# Substitutions in an antibody Fv modelled against YabP

A phenylalanine on a β-strand of the Bacillaceae sporulation protein YabP marked the site examined here, offering an aromatic surface amid charged neighbours. The binder was an antibody Fv.

Target sequence: MNNVDMKQEHTVSMAGRKTVELTGVQQVERFDSSEFLLQTVMGKLKVRGSGLKMKHFDTVNKKAAIEGRISSFLYVDSSAGKSFFKRSK

Starting design: VH: EVQLVQSGAEVKKPGESLKISCKGSGYSFTDYSIGWVRQMPGKGLEWMGIIILKIDQITYSPSFQGQVTISADKSITTAYLQWSSLKASDTAMYYCARVGNNSNLYFDYWGQGTLVTVSS VL: DIVMTQTPLSSPVTLGQPASISCRSSQSVVDIDGNTLLSWLQQRPGQPPRLLIYKASNRASGVPDRFSGSGAGTDFTLKISRVEAEDVGVYYCMQYLEYPLTFGGGTKVEIK

The predicted pose of the binder on its target:
């Protein structure tokens, strides 16, 4: 069981399906106006919608703000990936 | 047509700084990413890192984190790779390559390469 | 990190005969939408790399149809149906599912 780095917590806060603010965002893997694939401390997160853009991305503090018309959130578990829930304890 | 034109070959001494360039043309520069790849003499390709210009994200390979600096100047459609203090082991060919977005994060167009030679 | 392993290291081939290059990834390179995020590059002697294949099987613009890619999951193959003199060089696979982006070690195709 790996120790969790407690510097970064992953949170998601959405306002009106127009703006989502996230913490614990390590990097953006892929994006366009219909989706963002984010690497987070709790795994990969796909945010889908329309007219999506990065409003703010703080690469030092691992914070991101995406705006647009938000339709879905999906955490993508890897078939060979880590157990994030074991690590978070 | 899409082109990536790199700065010319460099002959340097250990301890000197260096900044090499990669100028993109023929496409919307900020709609794509620029990746950097090292090829040591007689060796394979090594991914060094990527700059995602749309969101100003720089991601380094763990092997190169802290060893080089990747940057860009969007106003002149140019990406840079920079060393503060060169070592003889930095002798290599350095390529820049254009990287697509989303599911197209492969390297579709490549620069001609910049040969960096570091010797005393 | 996804490790990419290529075999063989060298593939001497008679002109006009087929060549087959293997690449294996340490884990699946298929994204949630079913795209296989694997590319093949060709590097001719003294030249920069050139994209041949993306998404495992799609030929890039200007690439002759004697080049074909196949495979899914973790096992991939680049085939040259009839090797020509201009096909001499080193071929690399690369995964782009996740950072760090990683290359295979390369396979040298040469004429015997």
């Amino acid at each position: 069981m790996n120790n969790v780095d407690m510097k970064q917590e992953h949170t998601v806060s959405m306002a009106g399906r127009k703006t989502v603010e996230l913490t614990g965002v390590q990097q953006v893997e892929r994006f366009d106006s219909s989706e963002f694939l984010l690497q987070t401390v709790m795994g990969k997160l796909k945010v889908r919608g329309s007219g999506l853009k990065m409003k703010h991305f703080d690469t030092v503090n691992k914070k991101a703000a995406i705006e647009g018309r938000i339709s879905s959130f999906l955490y993508v578990d890897s078939s060979a990936g880590k157990s994030f829930f074991k690590r978070s304890k | 047509e899409v082109q990536l034109v790199q700065s010319g070959a460099e002959v340097k001494k250990p301890g000197e700084s260096l900044k090499i360039s990669c100028k993109g043309s023929g496409y919307s520069f900020t709609d794509y990413s620029i990746g950097w790849v090292r090829q040591m003499p007689g060796k394979g390709l090594e991914w060094m890192g990527i700059i995602i210009l749309k969101i100003d994200q720089i991601t380094y390979s763990p092997s190169f984190q802290g060893q080089v600096t990747i940057s860009a100047d969007k106003s002149i459609t140019t990406a840079y790779l920079q060393w503060s203090s060169l070592k003889a082991s930095d002798t290599a060919m350095y390529y820049c390559a254009r990287v697509g977005n989303n599911s197209n994060l492969y390297f579709d167009y490549w620069g001609q390469g910049t040969l960096v030679t570091v010797s005393s | 990190d996804i490790v990419m392993t290529q075999t063989p290291l060298s593939s001497p081939v008679t002109l006009g005969q087929p060549a087959s290059i293997s690449c294996r990834s340490s884990q699946s390179v298929v994204d949630i939408d079913g795209n296989t995020l694997l590319s093949w590059l060709q590097q001719r002697p003294g030249q920069p790399p050139r994209l041949l294949i993306y998404k495992a099987s799609n030929r890039a613009s200007g690439v002759p149809d004697r080049f074909s890619g196949s495979g899914a999951g973790t096992d991939f193959t680049l085939k040259i149906s009839r090797v020509e003199a201009e096909d001499v060089g080193v071929y690399y696979c690369m995964q782009y599912l996740e950072y760090p982006l990683t290359f295979g070690g390369g396979t040298k195709v040469e004429i015997k």

Every effect reported here rests on a computed assessment of a predicted structure, and neither structures nor outcomes were measured. Numbering is sequential along each chain and follows no antibody scheme. Binder residues are labelled heavy-chain or light-chain; all others belong to YabP. Each candidate was built on and compared with the template, the best design up to that point.

## 1. Heavy-chain L105H

Heavy-chain L105, in CDR-H3, lay against target R30. With histidine there, the candidate was predicted to bind on par with the template, which was retained. The histidine made no stable contact, but heavy-chain N101 gained packing and a backbone hydrogen bond with F31, possibly offsetting the loss.

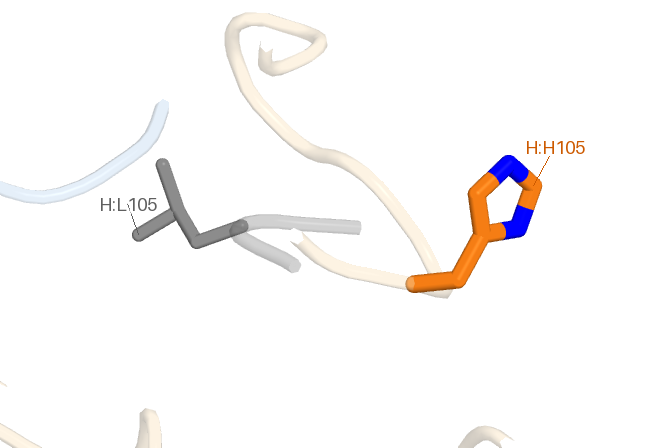
Heavy-chain L105H, with the old binder laid onto the new pose, the old side chain gray, the new one orange and no target residue (blue in other close-ups) near enough to draw. These views use one predicted model apiece and draw its polar contacts as dashes; the text follows the consensus of the predictions, so the two can differ.

## 2. Light-chain Y96F

Light-chain Y96, in CDR-L3, only grazed R30. When phenylalanine was introduced, predicted binding was greatly weakened. No reliable pose emerged, and the tyrosine's marginal contact did not explain why removing its hydroxyl cost so much.

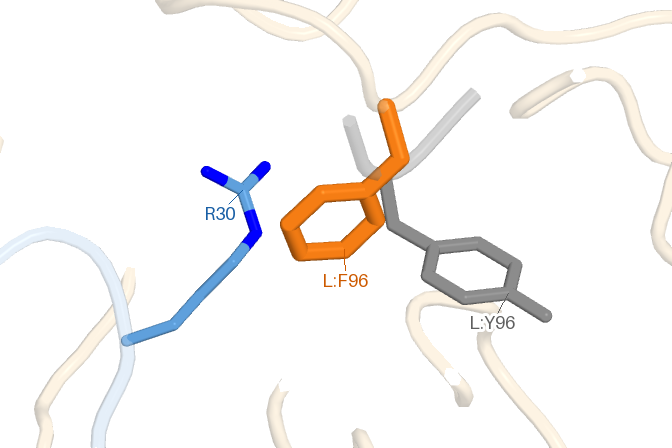
Light-chain Y96F beside target R30.

## 3. Heavy-chain Q57W

Heavy-chain Q57, in CDR-H2, rested against Q27, V28 and F57 and hydrogen-bonded to the V28 backbone. The tryptophan candidate was predicted to bind far more loosely. Its placement was uncertain, but a bulky indole probably could not reproduce the amide's fit against the strand.

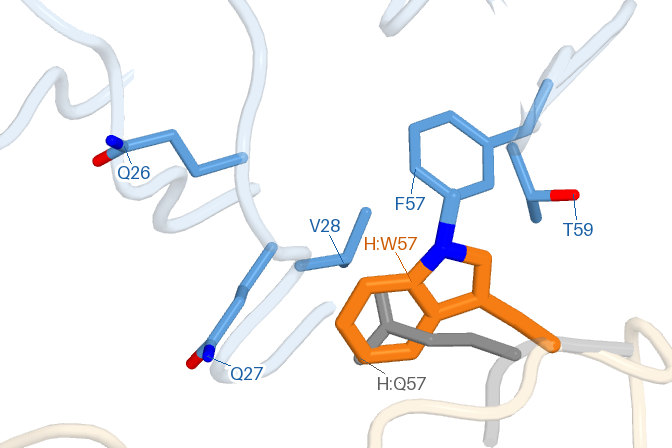
Heavy-chain Q57W with target Q27, V28 and F57.

## 4. Heavy-chain N102R

Heavy-chain N102, in CDR-H3, hydrogen-bonded to target D32. Modelled engagement waned with arginine, and no dependable pose was obtained. Although a positive charge might seem suited to D32, the long side chain may not have fitted.

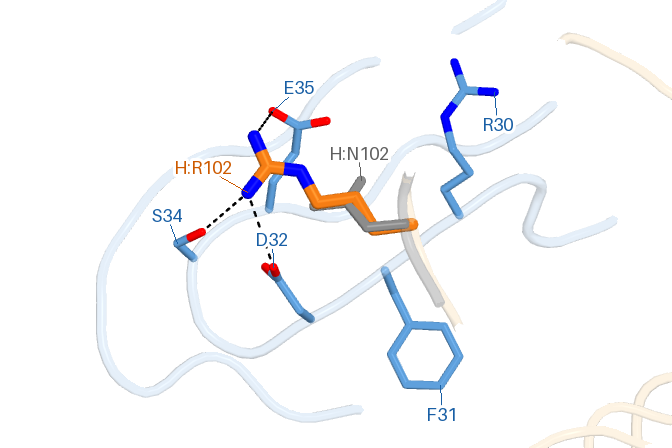
Heavy-chain N102R with target F31, D32 and E35.

## 5. Heavy-chain D108P

Heavy-chain D108, in CDR-H3, had no persistent contact with YabP. Proline there gave a far better predicted binder, which became the template. It made no stable contact either, so direct interactions did not explain the gain. Proline restricts the backbone and may have favored a useful loop conformation.

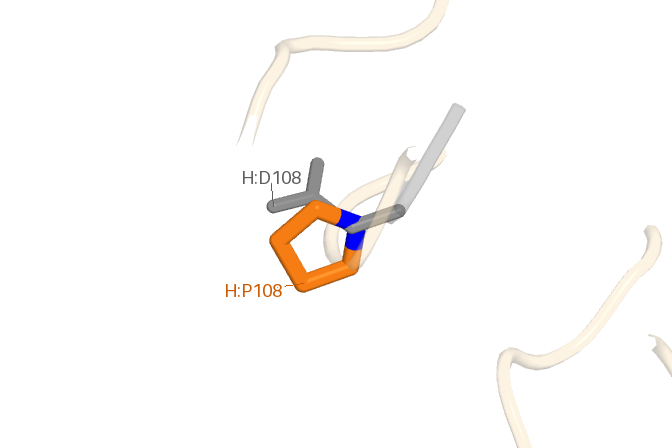
Heavy-chain D108P, with no target residue near enough to draw.

## 6. Light-chain L97W

Light-chain L97, in CDR-L3, hydrogen-bonded to R30 through its backbone. When tryptophan was introduced, predicted binding was essentially unchanged, and the template stood. The bond persisted, the ring met target R30, L37 and K44, and light-chain Y99 gained a backbone hydrogen bond to E29. These additions were perhaps cancelled as heavy-chain T59 lost its bond to Q27 and heavy-chain L105 left R30.

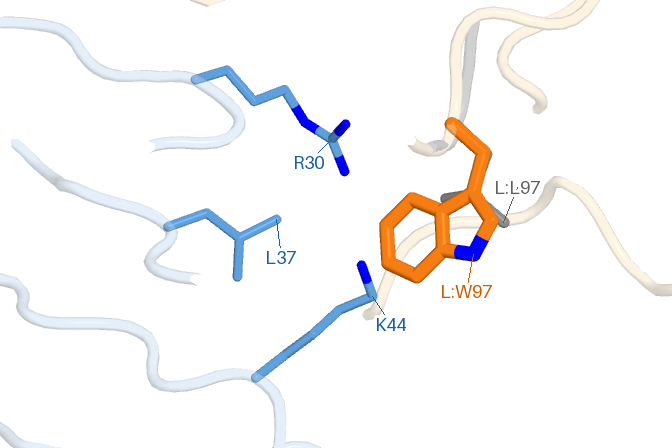
Light-chain L97W with target R30, L37 and K44.

## 7. Heavy-chain T59V/light-chain D31S

Heavy-chain T59, in CDR-H2, hydrogen-bonded to Q27, while light-chain D31, in CDR-L1, lightly brushed R30. With valine and serine in their respective places, the candidate was predicted to bind far more loosely. It could not be placed reliably. Loss of the threonine hydroxyl or of the negative charge near R30 could have been responsible, but the two were not separated.

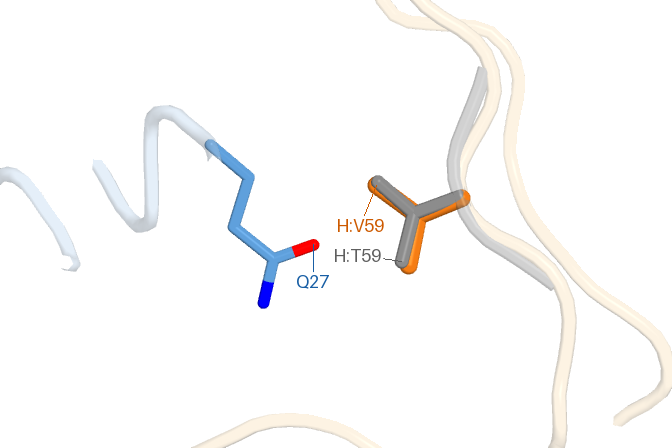
Heavy-chain T59V near target Q27, with the candidate laid onto the earlier design's pose.

## 8. Heavy-chain N102V/light-chain I32D

In the current template, heavy-chain N102 lay against F31, their backbones joined by a hydrogen bond. Light-chain I32, in CDR-L1, contacted K46, L74 and V76. Computed engagement by the doubly substituted candidate waned sharply.

The valine kept both F31 interactions and touched target D32, while the aspartate formed a salt bridge with K46 and retained V76. Light-chain D31 gained a bridge to R30, and heavy-chain L105 lost its packing there. The new charge pairs evidently did not suffice, and this candidate alone could not assign the loss to either substitution.

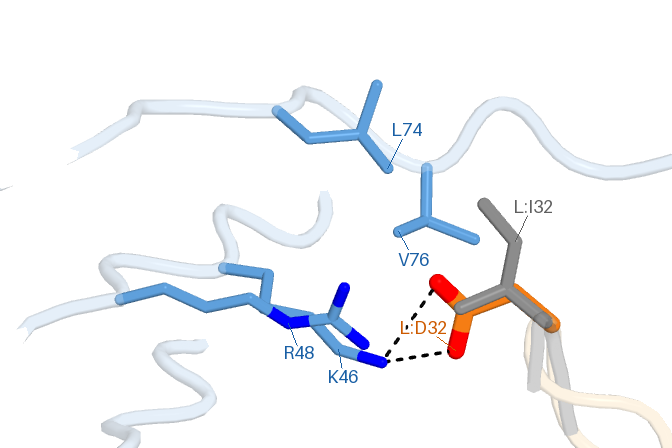
Light-chain I32D with target K46, R48, L74 and V76.

## 9. Light-chain L97E/E98W

In CDR-L3, light-chain L97 made its backbone bond to R30 and light-chain E98 formed a salt bridge with K44. Together, the substitutions gave a poorer predicted binder. The new glutamate kept the backbone bond and added a salt bridge to R30, the tryptophan leaned on K44 and S78, and heavy-chain S103 gained contact with F31. Losing the K44 charge pair may have outweighed these additions.

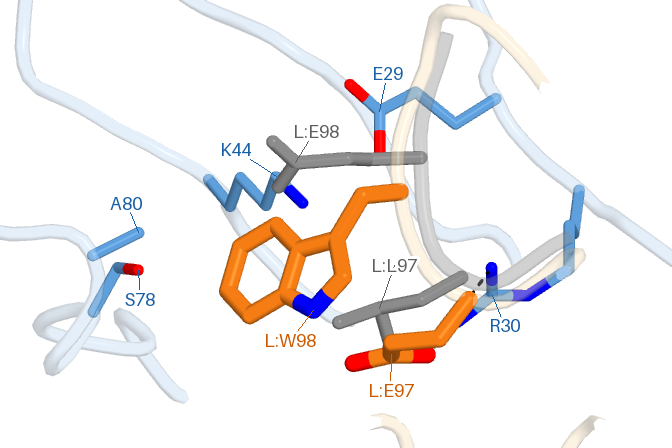
Light-chain L97E/E98W with target R30, K44 and S78.

## 10. Light-chain I32E

Light-chain I32 offered only a nonpolar surface to K46, L74 and V76. When glutamate was introduced, predicted binding improved, and the candidate became the template. The glutamate still lay against K46 and V76 and formed salt bridges with R30 and K46. Its reach to these basic residues probably outweighed its proximity to acidic E35 and the loss of hydrogen bonds from heavy-chain T59 to Q27 and from light-chain Y99 to the E29 backbone.

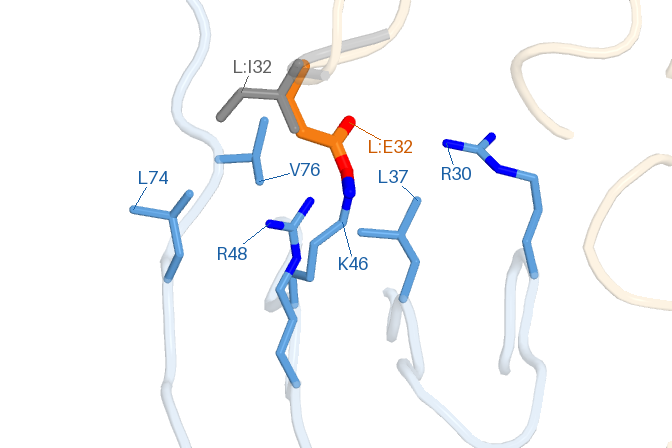
Light-chain I32E with target R30, K46 and V76.

## 11. Light-chain D31A/L97F

Light-chain D31 scarcely reached R30, to which light-chain L97 was bonded through its backbone. The candidate carrying alanine and phenylalanine was predicted to bind much like the template and was not carried forward. Both contacts persisted, consistent with neither needing a particular side chain. Light-chain E32 lost its bridge to R30, perhaps balanced by light-chain E32 and D33 no longer lying close to the like charge of E35.

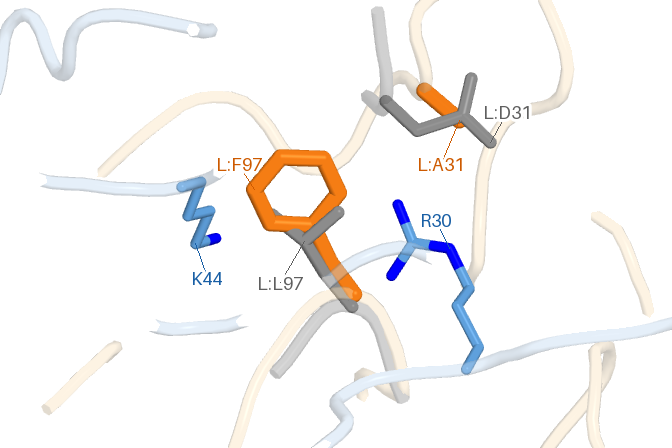
Light-chain D31A/L97F with target R30 and K44.

## 12. Heavy-chain I52Y

Heavy-chain I52, in CDR-H2, sat against F31. Predicted engagement by the tyrosine candidate waned. The ring contacted E29 and F31, its hydroxyl bonded to the V28 and E29 backbones, and heavy-chain T59 regained Q27, while light-chain E32 lost its bridge to R30. These contacts did not clearly explain the decline, though the larger, more polar residue may have suited the space less well.

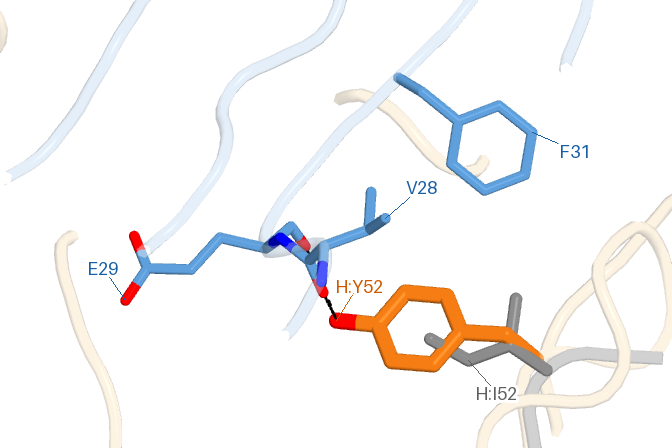
Heavy-chain I52Y with target V28, E29 and F31.

## 13. Heavy-chain N102V

Heavy-chain N102 still met F31 through packing and a backbone hydrogen bond. Valine alone gave a far poorer predicted binder. It touched target F31 and D32 but lacked the backbone bond, although heavy-chain T59 regained Q27.

This substitution could account for the decline in candidate 8, leaving the aspartate's effect there unresolved. Because the backbone bond survived in that candidate, and arginine also fared worse, the position more likely depended on asparagine's compact, polar side chain than on that bond alone.

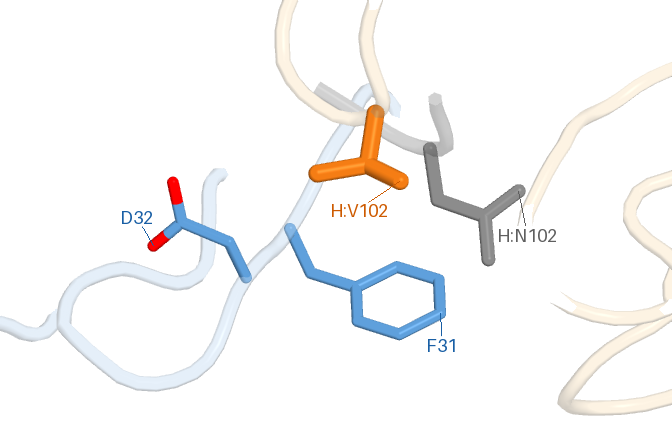
Heavy-chain N102V with target F31 and D32.

## 14. Light-chain E98L

Light-chain E98 was paired with K44. When leucine was introduced, computed binding weakened. The leucine hardly reached the lysine and could not complement its charge. Together with candidate 9, this suggested that nonpolar contact was a poor replacement for the salt bridge.

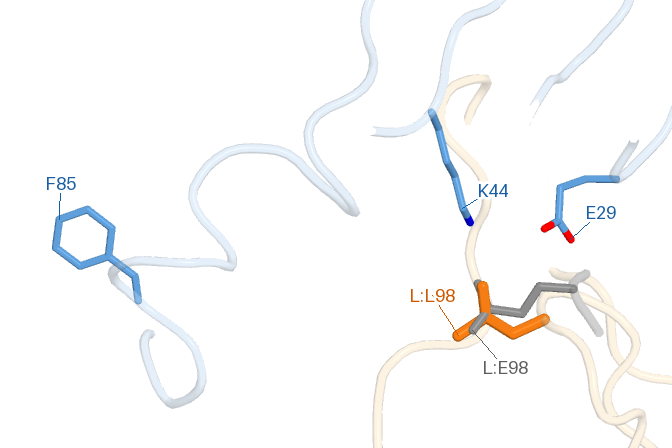
Light-chain E98L with target E29, K44 and F85.

## 15. Heavy-chain I52L/light-chain L37F

Heavy-chain I52 contacted F31, and light-chain L37, in CDR-L1, contacted R30. With leucine and phenylalanine respectively, the candidate was predicted to bind more tightly and became the template. Both positions kept their partners. Hydrogen bonds returned from heavy-chain T59 to Q27 and from light-chain Y99 to the E29 backbone. Light-chain D31 took over the R30 salt bridge from light-chain E32, which no longer lay close to E35. Adjusted packing may have seated the Fv better, but neither substitution could be credited alone.

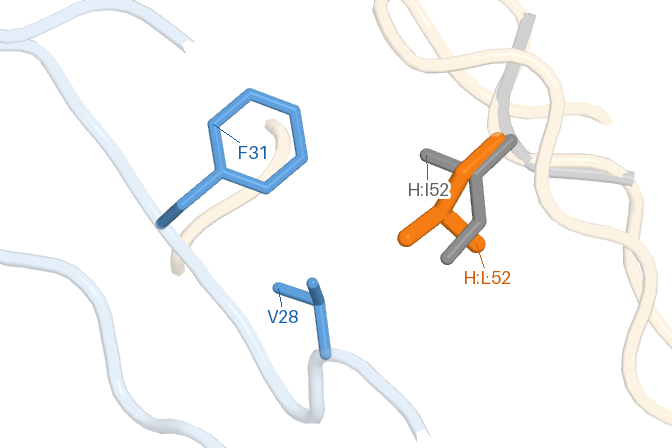
Heavy-chain I52L with target V28 and F31.

## The final design and the site's preferences

Candidate 15 was the best overall, carrying heavy-chain I52L/D108P and light-chain I32E/L37F. It was predicted to bind far better than the start, with a confidently modelled interface.

Final design: VH: EVQLVQSGAEVKKPGESLKISCKGSGYSFTDYSIGWVRQMPGKGLEWMGIILLKIDQITYSPSFQGQVTISADKSITTAYLQWSSLKASDTAMYYCARVGNNSNLYFPYWGQGTLVTVSS VL: DIVMTQTPLSSPVTLGQPASISCRSSQSVVDEDGNTFLSWLQQRPGQPPRLLIYKASNRASGVPDRFSGSGAGTDFTLKISRVEAEDVGVYYCMQYLEYPLTFGGGTKVEIK

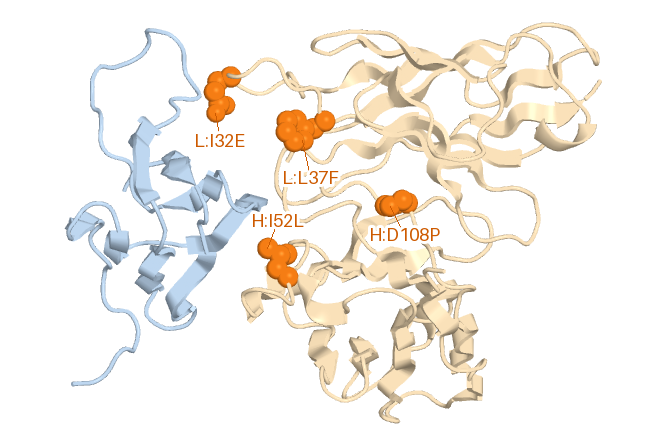
The whole final complex, with YabP pale blue, the binder pale orange and side chains differing from the start as orange spheres.

Around F31, the predictions favored aliphatic packing beside polar residues that met the strand. Heavy-chain L52, K54 and I55 contacted the phenylalanine, while heavy-chain Q57, T59, N102 and S103 hydrogen-bonded along the stretch from Q27 to D32. Away from direct contact, proline was strongly favored over aspartate at heavy-chain position 108.

For the basic patch of R30, K44, K46 and R48, the predictions favored acidic partners, most clearly light-chain E32 and E98, accompanied by light-chain D31 and D33. Light-chain F37 and Y99 supplied aromatic packing, and light-chain position 97, bonding through its backbone, tolerated large rings without benefit.

The predictions argued against bulky aromatics at heavy-chain positions 52 and 57, valine or arginine in place of heavy-chain N102, and removal of the light-chain Y96 hydroxyl or the light-chain E98 charge. Additional contacts alone did not ensure better predicted binding.